Client: The site on this archaeal tetratricopeptide repeat protein mixes acidic and basic side chains with a few hydrophobic ones, spread over helices and loops. How does an antibody Fv cover the greasy spots while satisfying the polar groups between them?

The target sequence is: MTGLFGKKSNKKESSVRNQMKELRKLVKDKQYDKAIKVGDGILRKTPHNHDVHFIIGGIYYMRGKLKTALIHFDEALKIGEYDPDVLLLKANAHFKLGQIKDSIASCEKLKEIDPKNKSLKELESKIQQRNKN

The starting Fv is: VH: EVQLQESGPSLVKPSQTLSLTCSVTGDSITSGFWSWIRKFPGNKLEYMGYISSSGSTNYHPSLKSRISITRDTSKNQHYLQLSSVTTEDTATYYCANSKLDYWGEGTLVTVSA VL: DIVLTQSPATLSVTPGDSVSLSCRASQSVKLALHWYQQKSHESPRLLIKYASELMSGIPSRFSGSGSGTDFTLSINSVETEDFGMYFCQQSSPLLFTFGGGTKLEIK

Structure prediction before any mutation:
């Protein structure tokens, strides 16, 4: 009996671990529809999984589904507020949606961690150019 | 798989500069952030600072006047220099990746006359 | 700086006991709180990231909970290999900090 509960708990976490390996392989192989399906399965078991939200958000971002991508980026940032990769993607997504105030807010958080980030500097330049036009 | 290894002298005299090397294999040091941490006698951990993928540095304020983290991307190495050491700087020094999930083995540095 | 206060400083238990280790932050770190194990003569080993995400290869008897300022590492049925130091760490944007540690030792 005791081993059954322990094994069930171990099996759930082992299953998520194996699904994460599959997810990363599918992304590497550019099988994005399958990756989203696997990621959604992981999120049903672990809804606050930072890495899954980051990966799935990235896929939606590349596909131009910017609002859906932002939902995932925001979930990842609830988990880890100062993730530089997620902050940069969020800033770019907001910029592409014309949501300049929100883009600036993400840029300011990223600047706290990596002020010399080249992608940050490029985006800030685009924001300044858009405001002048 | 990422692997990190610290190297450098195990004994440094007071007032000298402590210099350590972190050698990284399995990843490029230009692809992420790289950290230095030390553990004092008595098991207290101190995060010393990092160097980013772009070469930006950020240091613990208590060390800011004495610490330098640099890198050589052709050797895939980053370096810690801590100037004007005292016996209070005796510790095991670790390098680690940005998320602190890969650590070197650590190297004990003793500061003693 | 965000101060992390771990309690108790020492926890003496018999193998098979279940234990909880506390980490309290001086201000909210949301879920950016991580737990490490360090045995004698070894490097720190990341057990749990983001309060509750168990790292690959870590036994399921380890679990984490909490958010904001109060966090708990739980070990269900302590095994002999679990004795050692446990540290919490927060991932602030300007300065990471560690708790003072809890020593888990055999009674």
């Amino acid at each position: 009996m005791t081993g059954l509960f322990g094994k069930k708990s171990n099996k759930k976490e082992s299953s998520v671990r194996n699904q994460m390996k599959e997810l990363r392989k599918l992304v590497k192989d550019k099988q994005y529809d399958k990756a989203i399906k696997v990621g959604d399965g992981i999120l049903r078991k672990t809804p606050h999984n930072h890495d899954v939200h980051f990966i799935i958000g990235g896929i939606y971002y590349m596909r131009g589904k910017l609002k859906t991508a932002l939902i995932h980026f925001d979930e990842a940032l609830k988990i880890g507020e100062y993730d530089p990769d997620v902050l940069l993607l969020k800033a770019n997504a907001h910029f592409k949606l014309g949501q300049i105030k929100d883009s600036i807010a993400s840029c300011e958080k990223l600047k706290e961690i990596d002020p010399k980030n080249k992608s940050l500097k490029e985006l800030e330049s685009k924001i300044q150019q858009r405001n002048k036009n | 798989e990422v692997q990190l290894q610290e190297s450098g002298p195990s004994l440094v005299k007071p007032s000298q500069t402590l210099s350590l090397t972190c050698s990284v294999t399995g990843d490029s040091i230009t692809s992420g952030f790289w950290s230095w941490i030390r553990k004092f006698p008595g098991n207290k951990l101190e995060y010393m600072g990092y160097i980013s993928s772009s070469g930006s540095t950020n240091y613990h304020p208590s060390l800011k006047s004495r610490i330098s983290i640099t890198r050589d991307t052709s050797k895939n190495q980053h370096y810690l220099q801590l100037s004007s050491v005292t016996t209070e700087d005796t510790a095991t020094y670790y390098c680690a990746n940005s998320k602190l999930d890969y650590w070197g083995e650590g190297t004990l540095v003793t500061v003693s006359a | 700086d965000i101060v992390l206060t771990q309690s108790p400083a020492t926890l003496s238990v018999t193998p098979g006991d279940s234990v909880s280790l506390s980490c309290r932050a001086s201000q909210s770190v949301k879920l950016a709180l991580h737990w490490y194990q360090q045995k004698s003569h070894e490097s720190p080993r990341l057990l749990i990231k983001y309060a509750s995400e168990l790292m690959s290869g870590i036994p399921s008897r380890f679990s984490g909970s909490g958010s904001g300022t109060d966090f708990t590492l739980s070990i269900n049925s302590v095994e002999t290999e679990d004795f050692g130091m446990y540290f919490c760490q927060q991932s602030s944007p300007l300065l990471f900090t560690f708790g003072g540690g809890t020593k888990l030792e055999i009674k």

Consultant: Each mutant tests that against the reference, meaning the best design so far. All structures and binding changes here are computed, not measured. Numbering runs sequentially along each chain, without an antibody scheme. Binder residues carry VH or VL, and the others are the target's.

Client: Take VL p.Leu31Ile, in CDR-L1, where the leucine packs against Ile79. I need a binder at least as good as the reference. Does this mutant clear that bar?

Consultant: No, it is predicted to fall far short, and no reliable binding pose emerges. Isoleucine is similarly hydrophobic but branches closer to the backbone, so shape may matter here, though there are no contacts to confirm it.

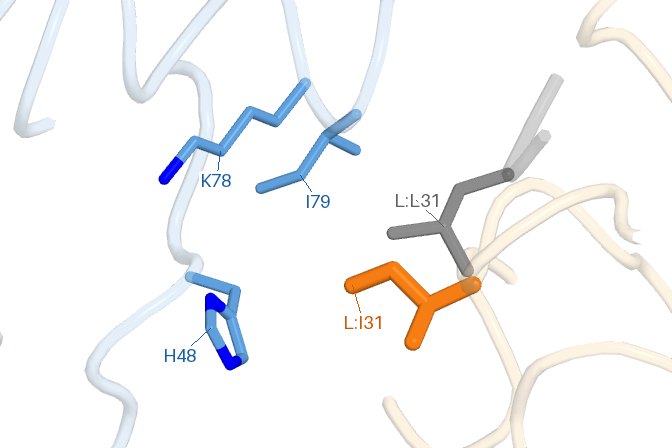
VL p.Leu31Ile near His48, Lys78 and Ile79, with the old side chain gray, the new one orange and target residues blue. Here and below, any dashes link polar atoms that lie close in one sampled model; a bond that most other predictions lack is treated as absent in the text.

Client: VL Pro93, in CDR-L3, rests against Tyr82. Does VL p.Pro93Gln reduce binding?

Consultant: Yes, the predicted loss is large, and again the complex cannot be placed with confidence. Proline restricts the backbone and offers a nonpolar ring to the tyrosine. A flexible, polar glutamine plausibly gives up both benefits.

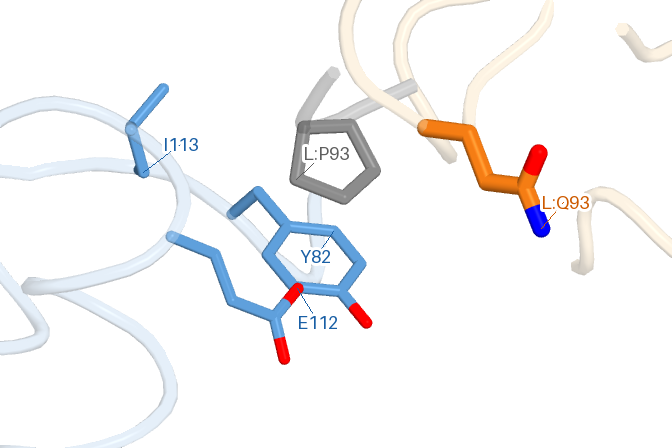
VL p.Pro93Gln laid onto the earlier design's pose, with Tyr82, Glu112 and Ile113.

Client: VL Ser52, in CDR-L2, has no steady contact with the target. Would VL p.Ser52Phe bind better or worse than the reference?

Consultant: Better, by the prediction, so it becomes the reference. The phenylalanine packs against Thr46 and His48 in a target loop. Its ring probably covers surface that serine is too short to reach.

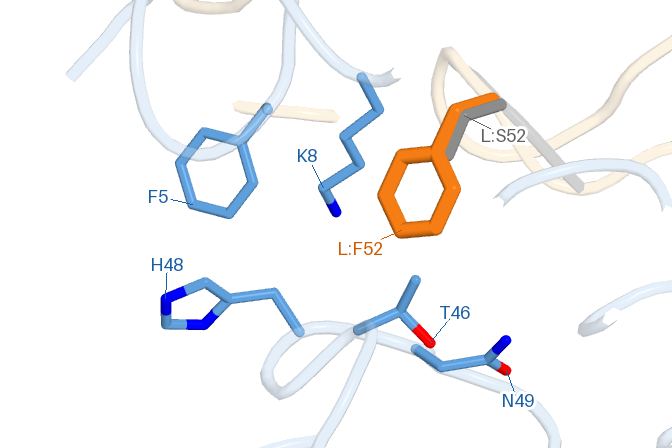
VL p.Ser52Phe near Thr46, His48 and Asn49, with the old binder laid onto the new pose.

Client: In this reference VL Ala32, in CDR-L1, just grazes Ile79. Is VL p.Ala32Ser favourable or unfavourable for binding?

Consultant: Strongly unfavourable in the model, even though the serine hydrogen bonds to the backbone of Ile79. The contacts don't explain the loss. One possibility is that taking a hydroxyl out of water costs more than the bond returns.

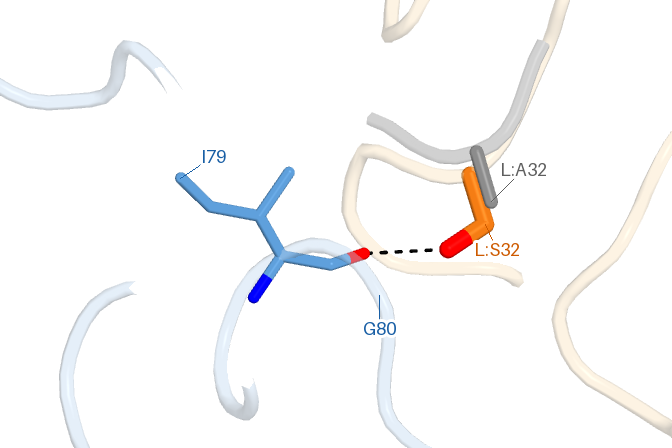
VL p.Ala32Ser beside Ile79 and Gly80.

Client: VH Ser98, in CDR-H3, makes no lasting contact. How does VH p.Ser98Tyr compare with the reference in affinity?

Consultant: It is predicted to outperform the reference, and it is carried forward with VL Phe52. The tyrosine lightly touches Tyr82, Pro84 and Ile113. A large ring may suit this fairly nonpolar patch by filling space, although the contacts are faint.

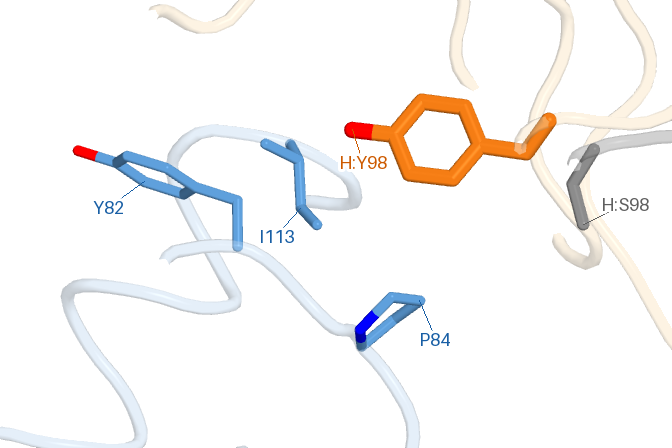
VH p.Ser98Tyr among Tyr82, Pro84 and Ile113.

Client: VH Ser52, in CDR-H2, packs against Asp114 and hydrogen bonds to it. Is VH p.Ser52Gly at least as good as the reference?

Consultant: No, its computed binding is weaker. Glycine only brushes Asp114, and the hydrogen bond is gone. The carboxylate likely misses its hydroxyl partner, and glycine may also loosen the loop.

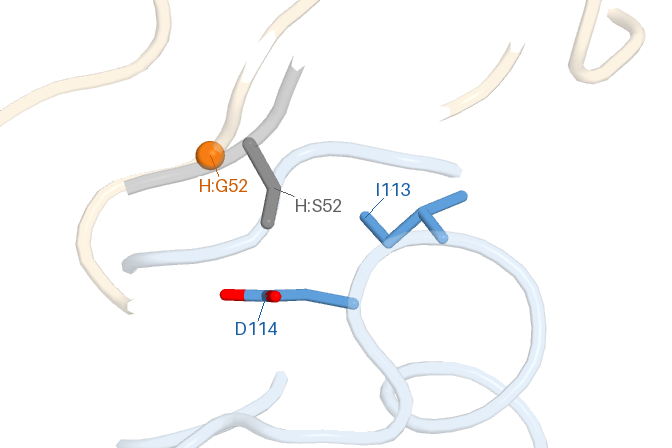
VH p.Ser52Gly next to Ile113 and Asp114.

Client: VH Asn58, also in CDR-H2, has only a glancing contact with Glu112. Does VH p.Asn58Tyr reduce binding?

Consultant: No, it is predicted to increase it, and it joins the reference. The new tyrosine has no steady target contact itself. Elsewhere, VH Tyr98 gains a hydrogen bond to the backbone of Tyr82, and VL Leu54 comes to rest against Arg17. The benefit may be indirect, perhaps a shift in how the Fv sits.

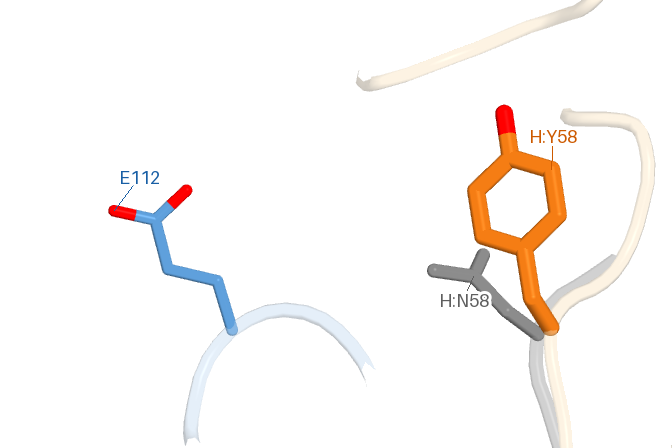
VH p.Asn58Tyr near Glu112.

Client: VL Pro93 now only skims Tyr82. Would VL p.Pro93Arg bind better or worse?

Consultant: Worse than the reference, in the prediction. Arginine also just skims Tyr82 and forms no salt bridge with nearby Glu81. Since glutamine loses ground too, the shared cause may be the loss of proline's hold on the loop's shape.

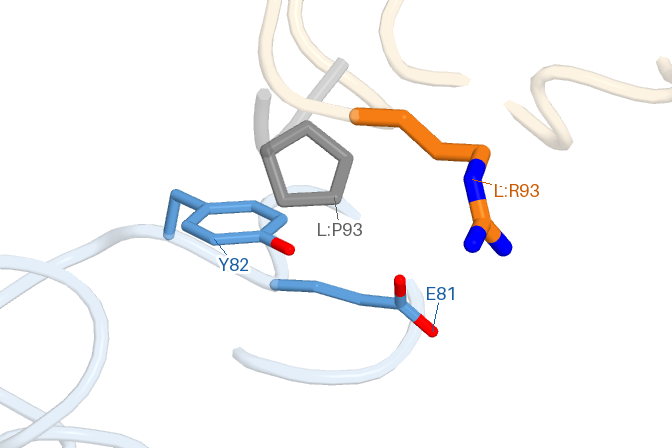
VL p.Pro93Arg near Glu81 and Tyr82.

Client: VH Ser54, in CDR-H2, hydrogen bonds to Asp114 and lies against Lys116. Is VH p.Ser54Met favourable or unfavourable?

Consultant: Unfavourable, by a wide computed margin. Methionine spreads across Lys116, Asn117 and Lys118 but cannot donate the bond to Asp114. Extra nonpolar contact with this polar stretch seems a poor exchange for a hydroxyl.

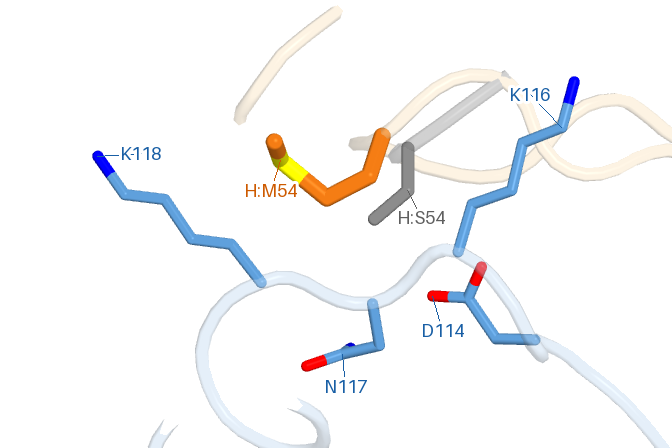
VH p.Ser54Met with Asp114, Lys116, Asn117 and Lys118.

Client: VH Tyr50, in CDR-H2, hydrogen bonds to the backbone of Ile113. How does the affinity of VH p.Tyr50Ser compare?

Consultant: Its predicted affinity falls well short of the reference. The serine holds no steady contact. VH Ser56 also loses its packing on Asp114, VH Tyr98 its bond to Tyr82, and VL Leu54 its contact with Arg17. Both residues have a hydroxyl, but apparently only tyrosine has the reach, and its ring may help seat the whole interface.

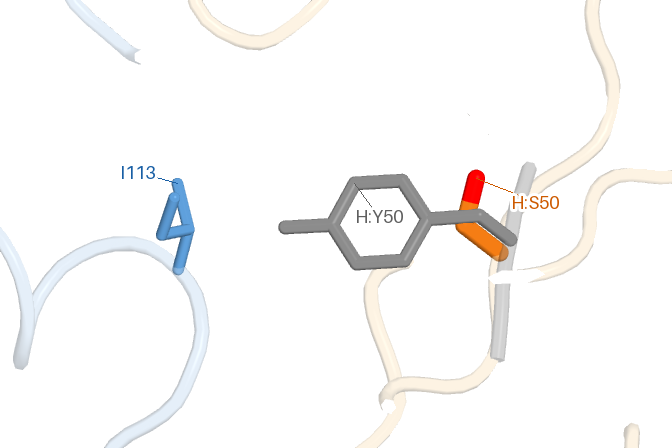
VH p.Tyr50Ser facing Ile113.

Client: VH Phe33, in CDR-H1, packs against Pro84, Ile113 and Asp114. Does VH p.Phe33His match or beat the reference?

Consultant: No, it is modelled as much weaker. Histidine makes only light contact with Pro84, Asp85 and Asp114. VH Tyr50 gains packing on Ile113, while VL Tyr50 loses it on Gly80. The smaller, more polar ring probably covers the proline and isoleucine less well.

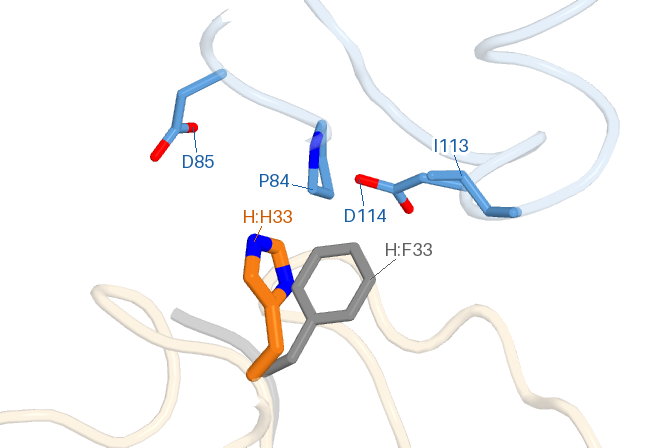
VH p.Phe33His with Pro84, Asp85, Ile113 and Asp114.

Client: VL Leu54, in CDR-L2, lies against Arg17. Does VL p.Leu54Glu reduce binding?

Consultant: No, predicted binding rises, and this mutant becomes the reference. The glutamate forms a salt bridge with Arg17, on a target helix. Leucine can only lean on the arginine, so pairing with its charge is the likely gain.

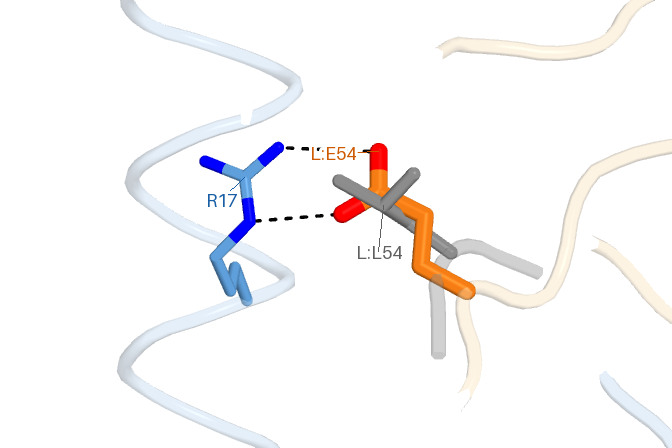
VL p.Leu54Glu facing Arg17.

Client: Next door, VL Glu53 packs against Asn49 and His50 and hydrogen bonds to the backbone of His50 and Asp51. It also sits close to the like charge of Asp51. Would VL p.Glu53Ser bind better or worse?

Consultant: Far worse, according to the model. Serine keeps only a slight touch on Asn49. The like-charge pairing disappears, but so do the packing and both backbone bonds, which apparently count for more.

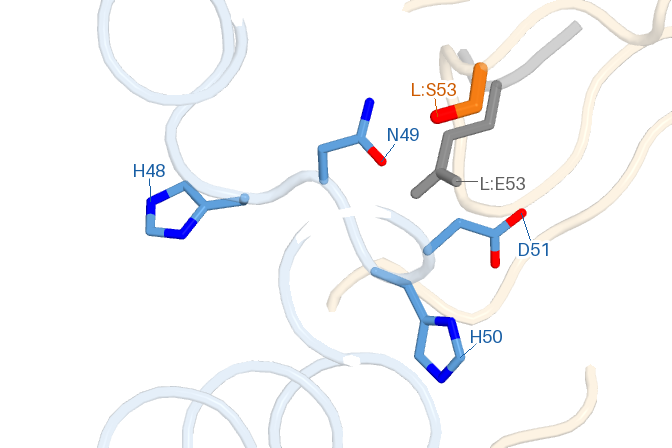
VL p.Glu53Ser with His48, Asn49, His50 and Asp51.

Client: VH Gly55, in CDR-H2, is in faint contact with Lys116. Is VH p.Gly55Trp favourable or unfavourable?

Consultant: Neither; it looks neutral in the prediction, and the reference stays. Tryptophan touches Lys116 just as faintly. VH Ser54 gains a hydrogen bond to the backbone of Lys118, while VH Ser52 loses its packing on Asp114. These may cancel, with the big ring adding little.

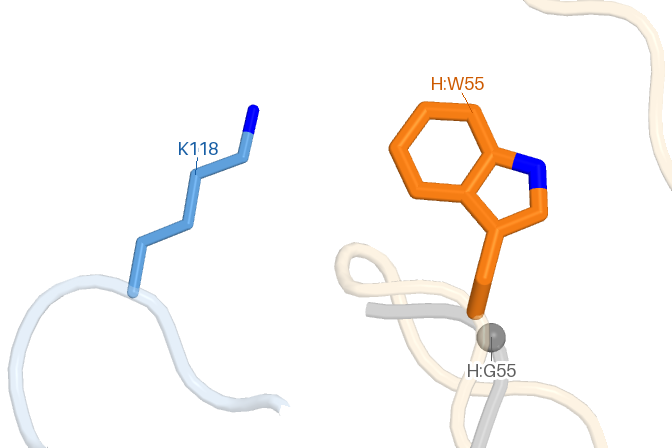
VH p.Gly55Trp near Lys118.

Client: Which design is best overall?

Consultant: The one combining VH p.Asn58Tyr/p.Ser98Tyr with VL p.Ser52Phe/p.Leu54Glu. It is predicted to bind far better than the starting Fv, with a confidently modelled interface.

Its sequence is: VH: EVQLQESGPSLVKPSQTLSLTCSVTGDSITSGFWSWIRKFPGNKLEYMGYISSSGSTYYHPSLKSRISITRDTSKNQHYLQLSSVTTEDTATYYCANYKLDYWGEGTLVTVSA VL: DIVLTQSPATLSVTPGDSVSLSCRASQSVKLALHWYQQKSHESPRLLIKYAFEEMSGIPSRFSGSGSGTDFTLSINSVETEDFGMYFCQQSSPLLFTFGGGTKLEIK

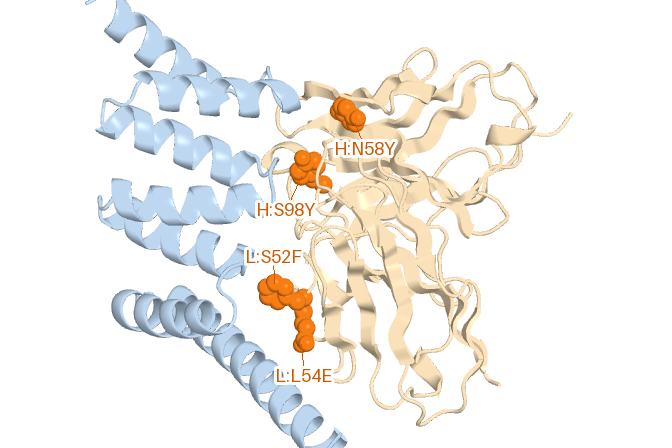
The whole final complex, with the target pale blue, the binder pale orange and the side chains that differ from the start as orange spheres.

Client: So what does this target want from a binder?

Consultant: The predictions favour aromatic rings around Tyr82, Pro84 and Ile113, supplied by VH Phe33, VH Tyr50 and VH Tyr98, with the tyrosines also bonding to the target's backbone. Around Asp114 and Lys116 they favour small hydroxyl side chains at VH 52, 54 and 56, though VH 56 itself is untested. VH Tyr58 seems to help indirectly.

In VL, they favour Leu31 and Ala32 near Ile79, a phenylalanine at 52 over Thr46 and His48, and Pro93 in CDR-L3. They also favour glutamates at 53 for the backbone of His50 and Asp51, and at 54 for Arg17. Salt bridges from VL Lys49 to Asp51 and VH Lys99 to Asp83, along with packing by VL Tyr50 and VL Leu94, round out the modelled interface but are not probed by any replacement.

The predictions argue against shrinking VH Phe33 or VH Tyr50, removing the hydroxyls at VH 52 and 54, or shortening VL Glu53 just to relieve a like charge. Even conservative replacements at VL 31 and 32 are predicted to be costly, and bulk at VH 55 brings no computed gain.